Engineer: This site mixes exposed hydrophobic side chains with histidines, aspartates and open backbone groups, so a binder has to cover greasy patches without stranding the polar groups beside them. The target is a hypervirulence associated protein TUDOR domain-containing protein from leotiomyceta, possibly just one domain of it, and the design is a 93-residue helical minibinder.

Target sequence: MPLVIPGINNTSGGSSQDDWSHKLMGKTVTEGSSDVNSFAKKDLPETHRIVKPGDAMTMDHNPDRLNIHVDESGTVHNVNYG

Starting binder: SFEELEEIINYLNVLLYKVDITDDPRLYREARRIVRKYQRRYARLKRAGASESELLRLLREMNREARRFYRENGIYDEEGNFDIIEEYLKALQ

Modelled complex:
Amino acid sequence: MPLVIPGINNTSGGSSQDDWSHKLMGKTVTEGSSDVNSFAKKDLPETHRIVKPGDAMTMDHNPDRLNIHVDESGTVHNVNYG
Amino acid sequence: SFEELEEIINYLNVLLYKVDITDDPRLYREARRIVRKYQRRYARLKRAGASESELLRLLREMNREARRFYRENGIYDEEGNFDIIEEYLKALQ
């Protein structure tokens, strides 16, 4: 039975951003394989950016670019498009 | 299945990291501690050949710890997510 959790996937259709949040949150991006701890870099969208603490905010907006926000340890804590 | 169990971990990670919107480093570090604890314990048990039943019990523990984290920090679970997850885990048993 598919899992439905309000606030995560209870809205009809869901969003691509929410899908990526579900796949990436709490994990590190790795050159290896995906597992419970890691997500394989090769499986990310072609248009993406890893945003580290202190990275300059870009002035361009790219609605197709997935921004993957990591902390100092490399752990993903937020994702958004732009 | 193991896939369904890992989906539960993913949902709990999202719920725990919702505290990021508060911009409170103490809440962030505690959420990260919980996420990492269960990531490591799950991976260790799975590598050791633990049954789905053993991993399911671990995830019920994770759900309880996440609920406690919300309660202790005054974060209200308006949608009843932790109850929904508990019922789902019971159904997998």

Analyst: Every structure and every effect of a mutation here is inferred from computed predictions, with nothing measured.

Engineer: Take D20L+D24S. Binder Asp20, on helix 1, hydrogen-bonds to target His77 and rests against it, while binder Asp24, in a loop, has no stable contact. Does the pair reduce affinity?

Analyst: Yes, the predicted drop is large. Leu20 still lies against target His77 but cannot hydrogen-bond, and Ser24 stays clear of the target. The lost bond is the likelier cause, though the two mutations are not separated. The starting design remains the current lead.

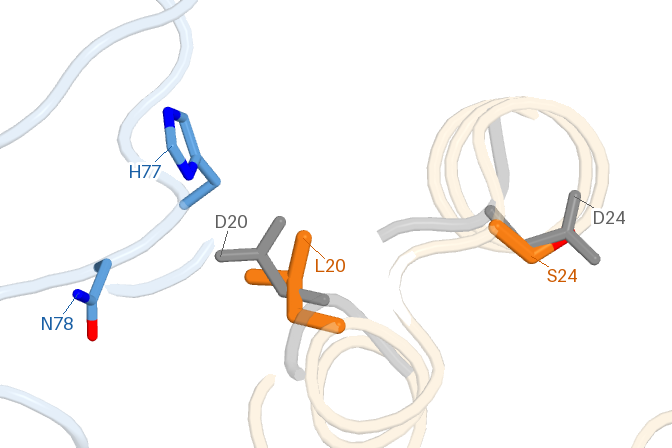
D20L+D24S near target His77 and Asn78, with old side chains in gray, new ones in orange and target residues in blue. Throughout, dashed lines are the polar contacts of just the one model drawn; a bond that most other predictions lack is treated as absent in the text.

Engineer: Binder Tyr17, on helix 1, covers target Met25, Gly26 and His77. Imagine a version differing from the current lead only by Y17S. How would it compare?

Analyst: Its computed affinity is much lower. Ser17 reaches only target Met25. Binder Asn13 also loses its packing on that methionine, and binder Asp20 its bond to target His77, so the ring probably supports neighboring contacts as well as making its own.

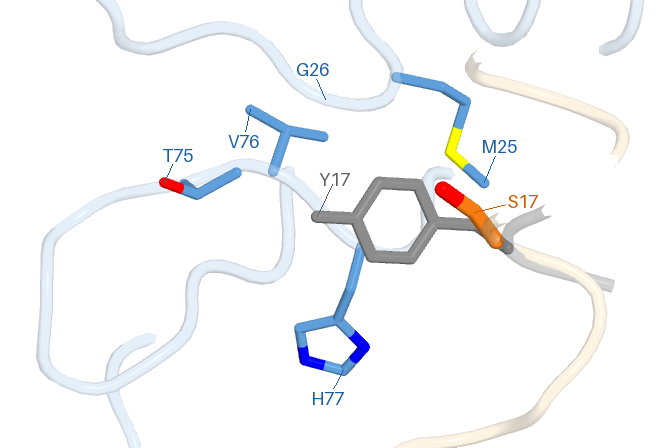
Y17S beside target Met25, Gly26 and His77.

Engineer: Binder Glu4, early in helix 1, only grazes target Met1. Would an E4D candidate outcompete the current lead?

Analyst: Plausibly not; they look evenly matched in the prediction. Asp4 keeps the charge and the faint contact. Binder Asn10 loses a hydrogen bond to target Lys27 at no evident cost, and Glu4 stays.

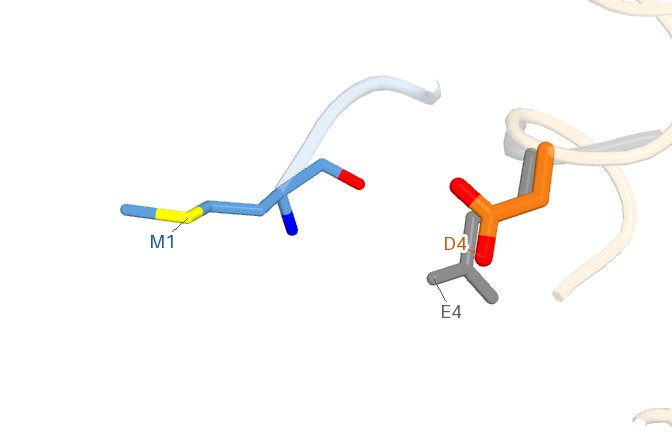
E4D near target Met1.

Engineer: Binder Tyr28, on helix 2, hydrogen-bonds to target Asp71 and lies against it and His77. Binder Ile84, on helix 4, touches target Pro6. Does Y28F+I84R weaken binding?

Analyst: Yes, it is predicted to, so neither is kept. Phe28 retains only target His77, and Arg84 brushes target Ile5 and Asn9. The binder shifts, rearranging the contacts of its Asn10 and Tyr11. Losing the hydroxyl that serves target Asp71 may matter, but so may the arginine.

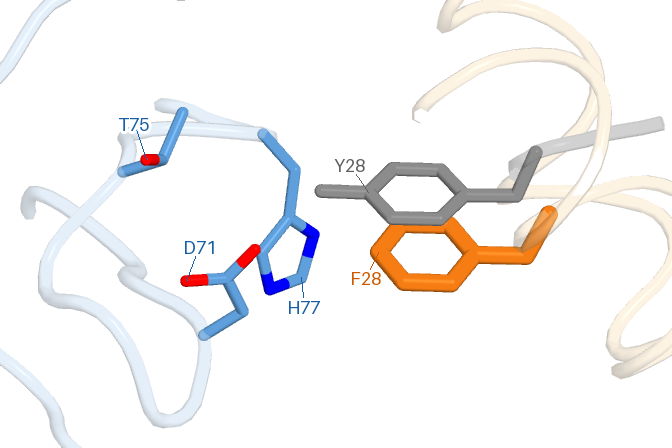
Y28F with target Asp71, Thr75 and His77.

Engineer: Binder Tyr11, on helix 1, contacts target Leu3, Ile5, Ile8, Asn9 and His22, and hydrogen-bonds to that asparagine. How would a version with only Y11E compare?

Analyst: It has higher predicted affinity and becomes the current lead. Glu11 lies against target Ile8 and Asn9 and hydrogen-bonds to target His22, while binder Tyr88 gains target Ile5. A carboxylate paired with the histidine may suit this spot better than a bulky ring, even one that touches more residues.

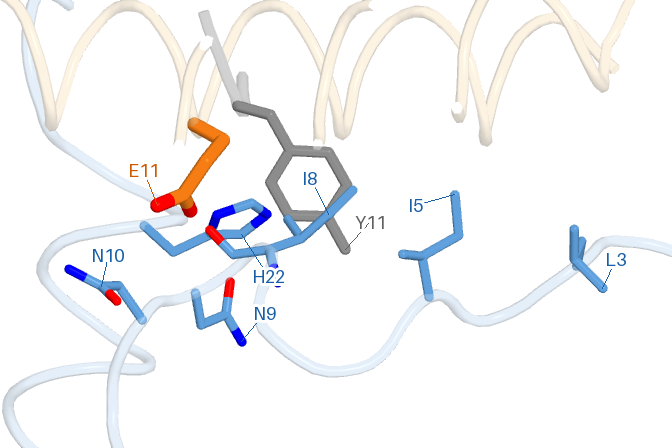
Y11E among target Leu3, Ile5, Ile8, Asn9 and His22.

Engineer: Binder Tyr42, on helix 2, sits against target Val36. Would Y42W outcompete the current lead?

Analyst: No, it is expected to lose by a wide margin. Trp42 still meets the valine, and binder Glu6 gains contact with it, but binder Ile9 loses it and binder Glu11 leaves target Ile8. The larger ring may disturb how helix 1 is seated.

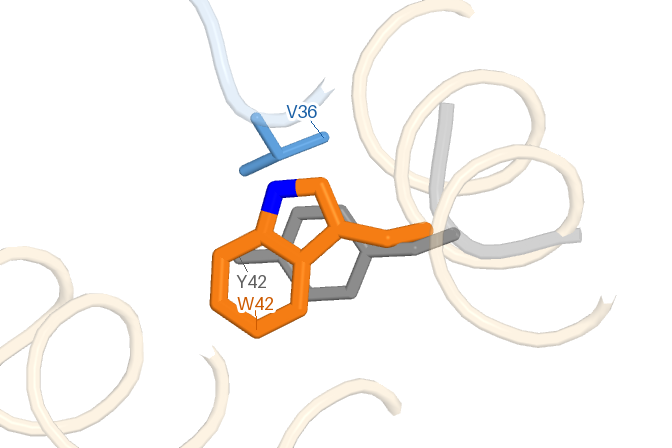
Y42W beside target Val36.

Engineer: Its neighbor, binder Ala43, just reaches target Val36 and Asn37. Does A43D reduce affinity?

Analyst: Yes, modelled affinity falls. Asp43 puts a negative charge close to target Asp35, and the likely repulsion seems to outweigh a new contact between binder Glu6 and target Val36. Ala43 stays.

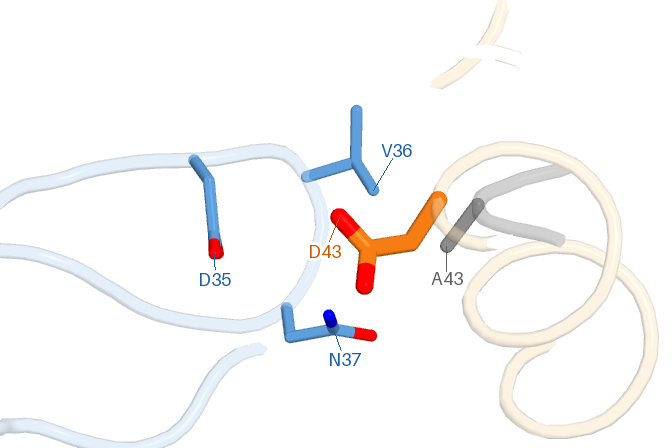
A43D near target Asp35, Val36 and Asn37.

Engineer: Binder Asn13, on helix 1, nestles against target Met25 and hydrogen-bonds to its backbone. Imagine the current lead with N13Q. How does it compare?

Analyst: Predicted affinity is lower. Gln13 keeps the bond but loses the packing. Binder Glu6 ends up near the like charge of target Asp35, and binder Tyr88 leaves target Ile5. The extra methylene probably preserves the bond at the expense of the surrounding fit.

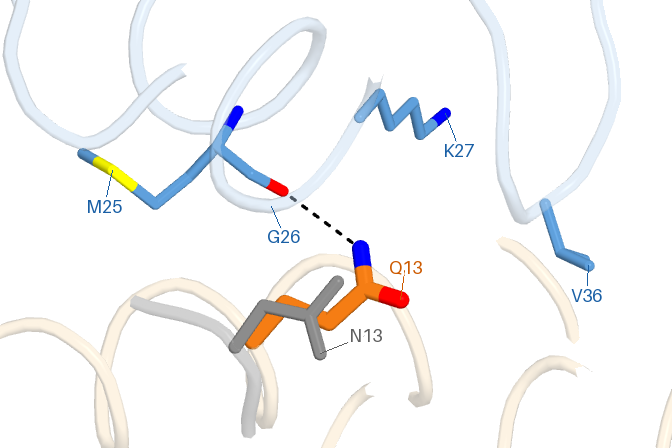
N13Q with target Met25, Gly26 and Lys27.

Engineer: In the current lead, binder Ala43 skims target Val36 and Asn37, and binder Ile84 skims target Ile5, Pro6 and Ile8. Would A43L+I84E outcompete it?

Analyst: Yes, the prediction favors this candidate, and it becomes the current lead. Leu43 packs against target Val36 and Asn37, while Glu84 has no lasting contact. Binder Glu6 replaces binder Ile9 against that valine. Fuller nonpolar coverage by the leucine is an appealing explanation, but neither mutation is seen alone.

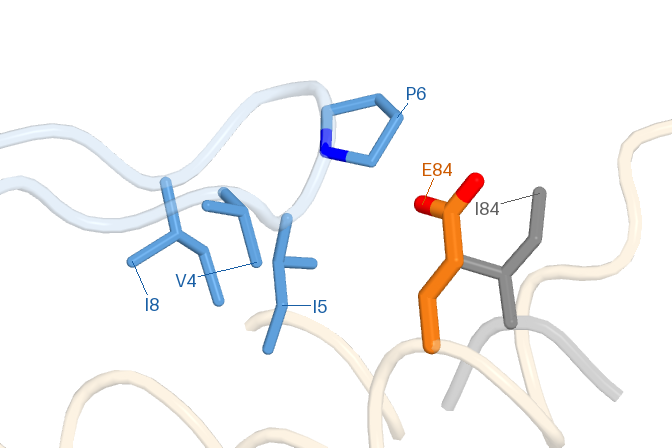
I84E near target Ile5, Pro6 and Ile8.

Engineer: Binder Gln39, on helix 2, hydrogen-bonds to the backbone of target Gly26 and Val36, and lies against target Val36 and Asn37. Does Q39Y weaken binding?

Analyst: Yes, sharply, according to the prediction. The candidate finds no reliable placement, so there are no new contacts to interpret. A rigid ring probably cannot reproduce the way the amide links two stretches of target backbone.

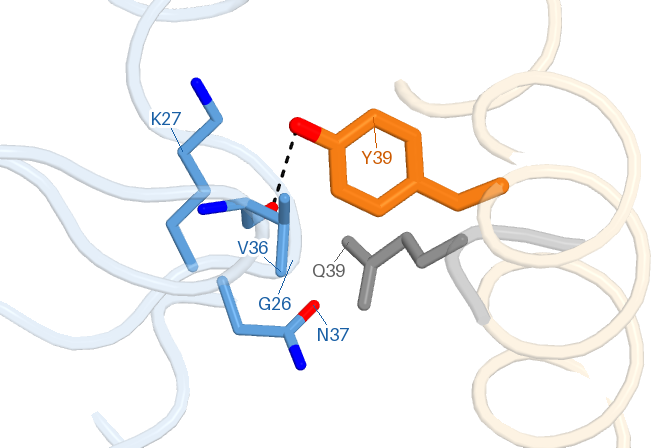
Q39Y with target Gly26, Val36 and Asn37.

Engineer: Binder Glu7, on helix 1, now has no persistent contact, and binder Leu43 covers target Val36 and Asn37. How would a version with E7Q+L43E compare?

Analyst: Its computed affinity is far lower. Gln7 grazes target Val4. Glu43 keeps target Val36 but loses Asn37 and brings its charge near target Asp35. That echoes A43D and suggests repulsion, although a contribution from E7Q cannot be excluded.

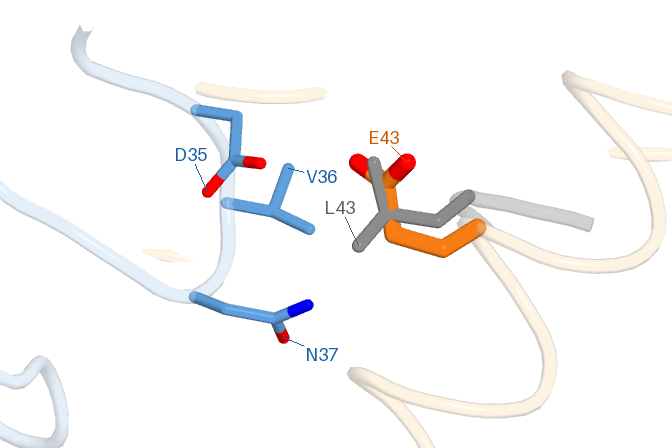
L43E near target Asp35, Val36 and Asn37.

Engineer: Binder Asp20 still hydrogen-bonds to target His77, and binder Glu84 holds onto nothing. Would D20T+E84K outcompete the current lead?

Analyst: No, it is predicted to lose heavily, and its position on the target is uncertain. Threonine is uncharged and may serve the histidine poorly. Both candidates that replace Asp20 fare badly, but each carries a second mutation, here a charge reversal.

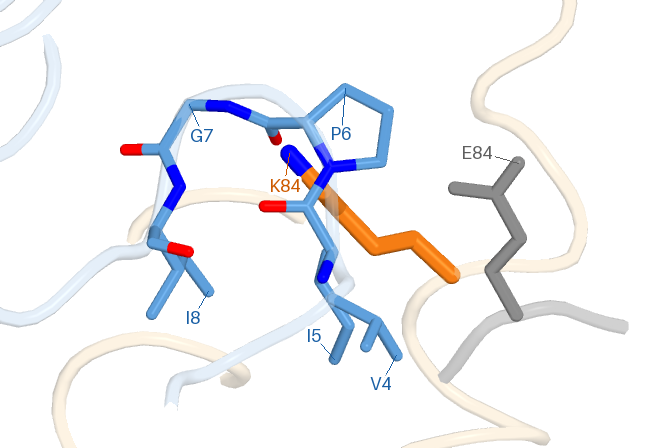
E84K near target Ile5, Pro6 and Ile8, with the variant laid onto the earlier design's pose.

Engineer: Binder Ile8, on helix 1, lightly touches target Ile5 and Ile8, while binder Asn13 holds target Met25 through packing and a backbone bond. Does I8F+N13D reduce affinity?

Analyst: Yes, the predicted loss is large, and no convincing binding arrangement emerges. Aspartate has asparagine's shape but lacks its side-chain hydrogen-bond donor, which could matter against backbone. The bulk of Phe8 could also be responsible.

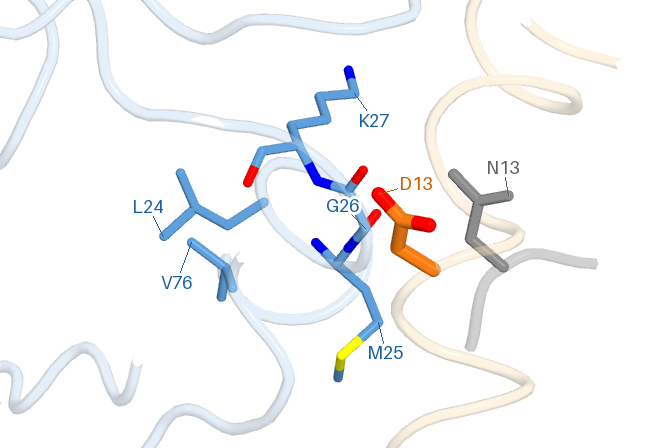
N13D beside target Met25 and Gly26, with the variant laid onto the earlier design's pose.

Engineer: Binder Ile85, on helix 4, now makes only glancing contact with target Ile5. Imagine a version with just I85V. How would it compare?

Analyst: Predicted affinity is roughly unchanged. The shorter Val85 has no regular contact with the target, suggesting that the original touch contributes little. Ile85 stays.

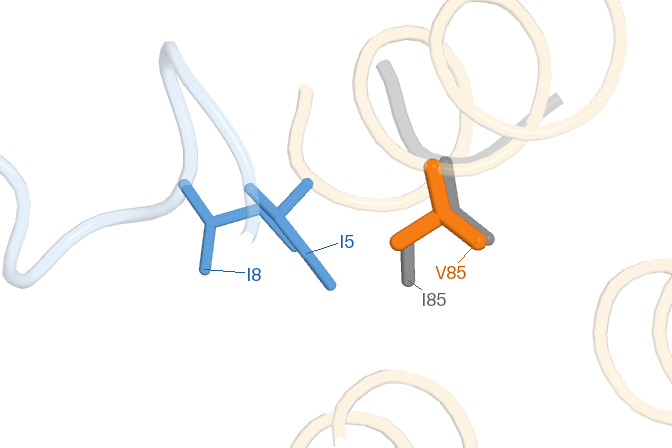
I85V near target Ile5 and Ile8.

Engineer: Next to it, binder Glu84 has no sustained contact. Would E84Q outcompete the current lead?

Analyst: Plausibly not; the two are modelled as about equal, so Glu84 stays. Gln84 merely brushes target Ile8. The negative charge therefore seems dispensable, though this does not tell us whether removing the original isoleucine helps.

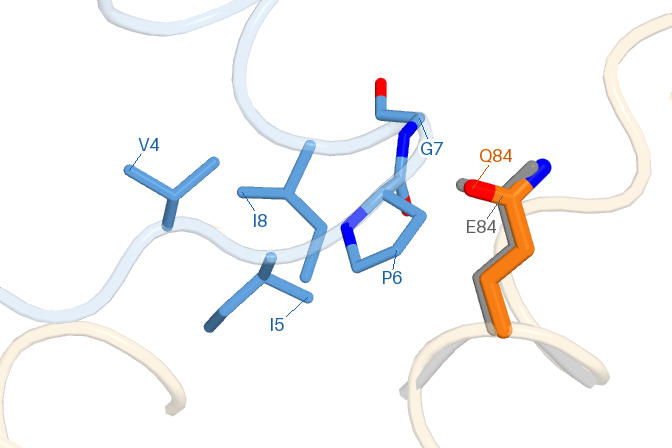
E84Q near target Ile5, Pro6 and Ile8.

Engineer: Return to binder Gln39, with its bonds to the backbone of target Gly26 and Val36. Does Q39D weaken binding?

Analyst: Yes, predicted binding is much weaker, with no dependable placement. Aspartate is shorter, charged and unable to donate a side-chain hydrogen bond. Together with Q39Y, this suggests that the position needs glutamine's combination of reach and amide chemistry.

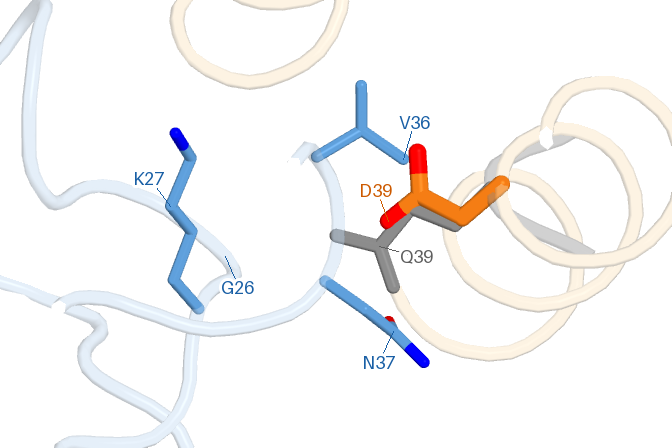
Q39D with target Gly26, Val36 and Asn37.

Engineer: Binder Tyr17 spans target Met25, Gly26 and His77, and binder Leu43 rests on target Val36 and Asn37. How would a version with Y17H+L43F compare?

Analyst: Its expected affinity is far lower, and the complex is too uncertain to read contacts from. The smaller, more polar His17 may cover its patch poorly, consistent with Y17S, or Phe43 may crowd the valine. The pair cannot distinguish these possibilities.

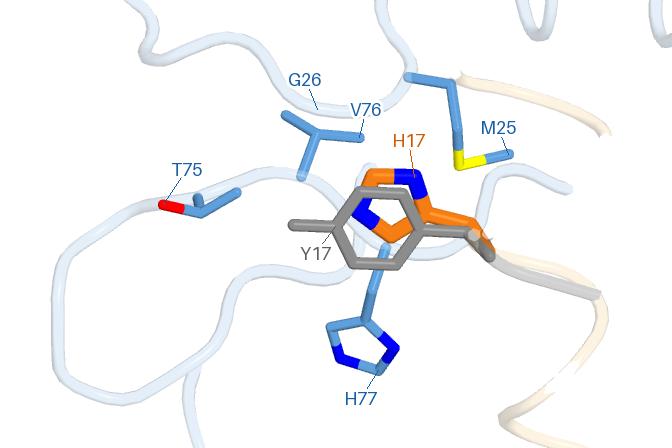
Y17H near target Met25, Gly26 and His77, with the variant laid onto the earlier design's pose.

Engineer: Which design comes out best overall?

Analyst: The one carrying Y11E+A43L+I84E. It is predicted to bind much better than the starting design, and its modelled interface is confident.

Final binder: SFEELEEIINELNVLLYKVDITDDPRLYREARRIVRKYQRRYLRLKRAGASESELLRLLREMNREARRFYRENGIYDEEGNFDEIEEYLKALQ

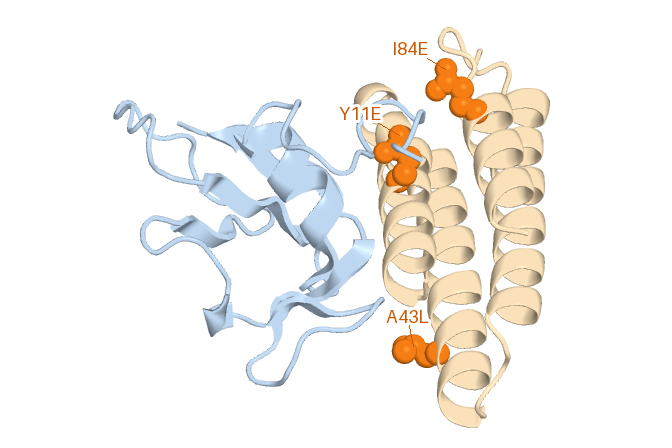
The whole final complex, with the target in pale blue, the binder in pale orange and the side chains that differ from the start as orange spheres.

Engineer: What does this target want from a binder?

Analyst: The predictions favor an interface carried by binder helices 1 and 2. On helix 1, that means a carboxylate at 11 for target His22, a short amide at 13 for target Met25, and a broad ring like Tyr17 across target Met25, Gly26 and His77. They probably also favor Asp20 as a partner for that histidine.

On helix 2, they favor Gln39 bridging target backbone, tyrosine over tryptophan at 42, and probably a medium-sized nonpolar residue at 43 against target Val36. Binder Tyr28 and Arg32 engage target Asp71, and binder Arg36 bonds to target Ser73 and Thr75, but none is mutated alone. Binder Asn10, Val14 and Tyr88 add contacts whose value is likewise untested.

Conservative mutations at binder positions 4, 84 and 85 make little predicted difference. The predictions favor avoiding an acid at 43 beside target Asp35, shrinking the ring at 17, lengthening the amide at 13, or giving up the amide at 39.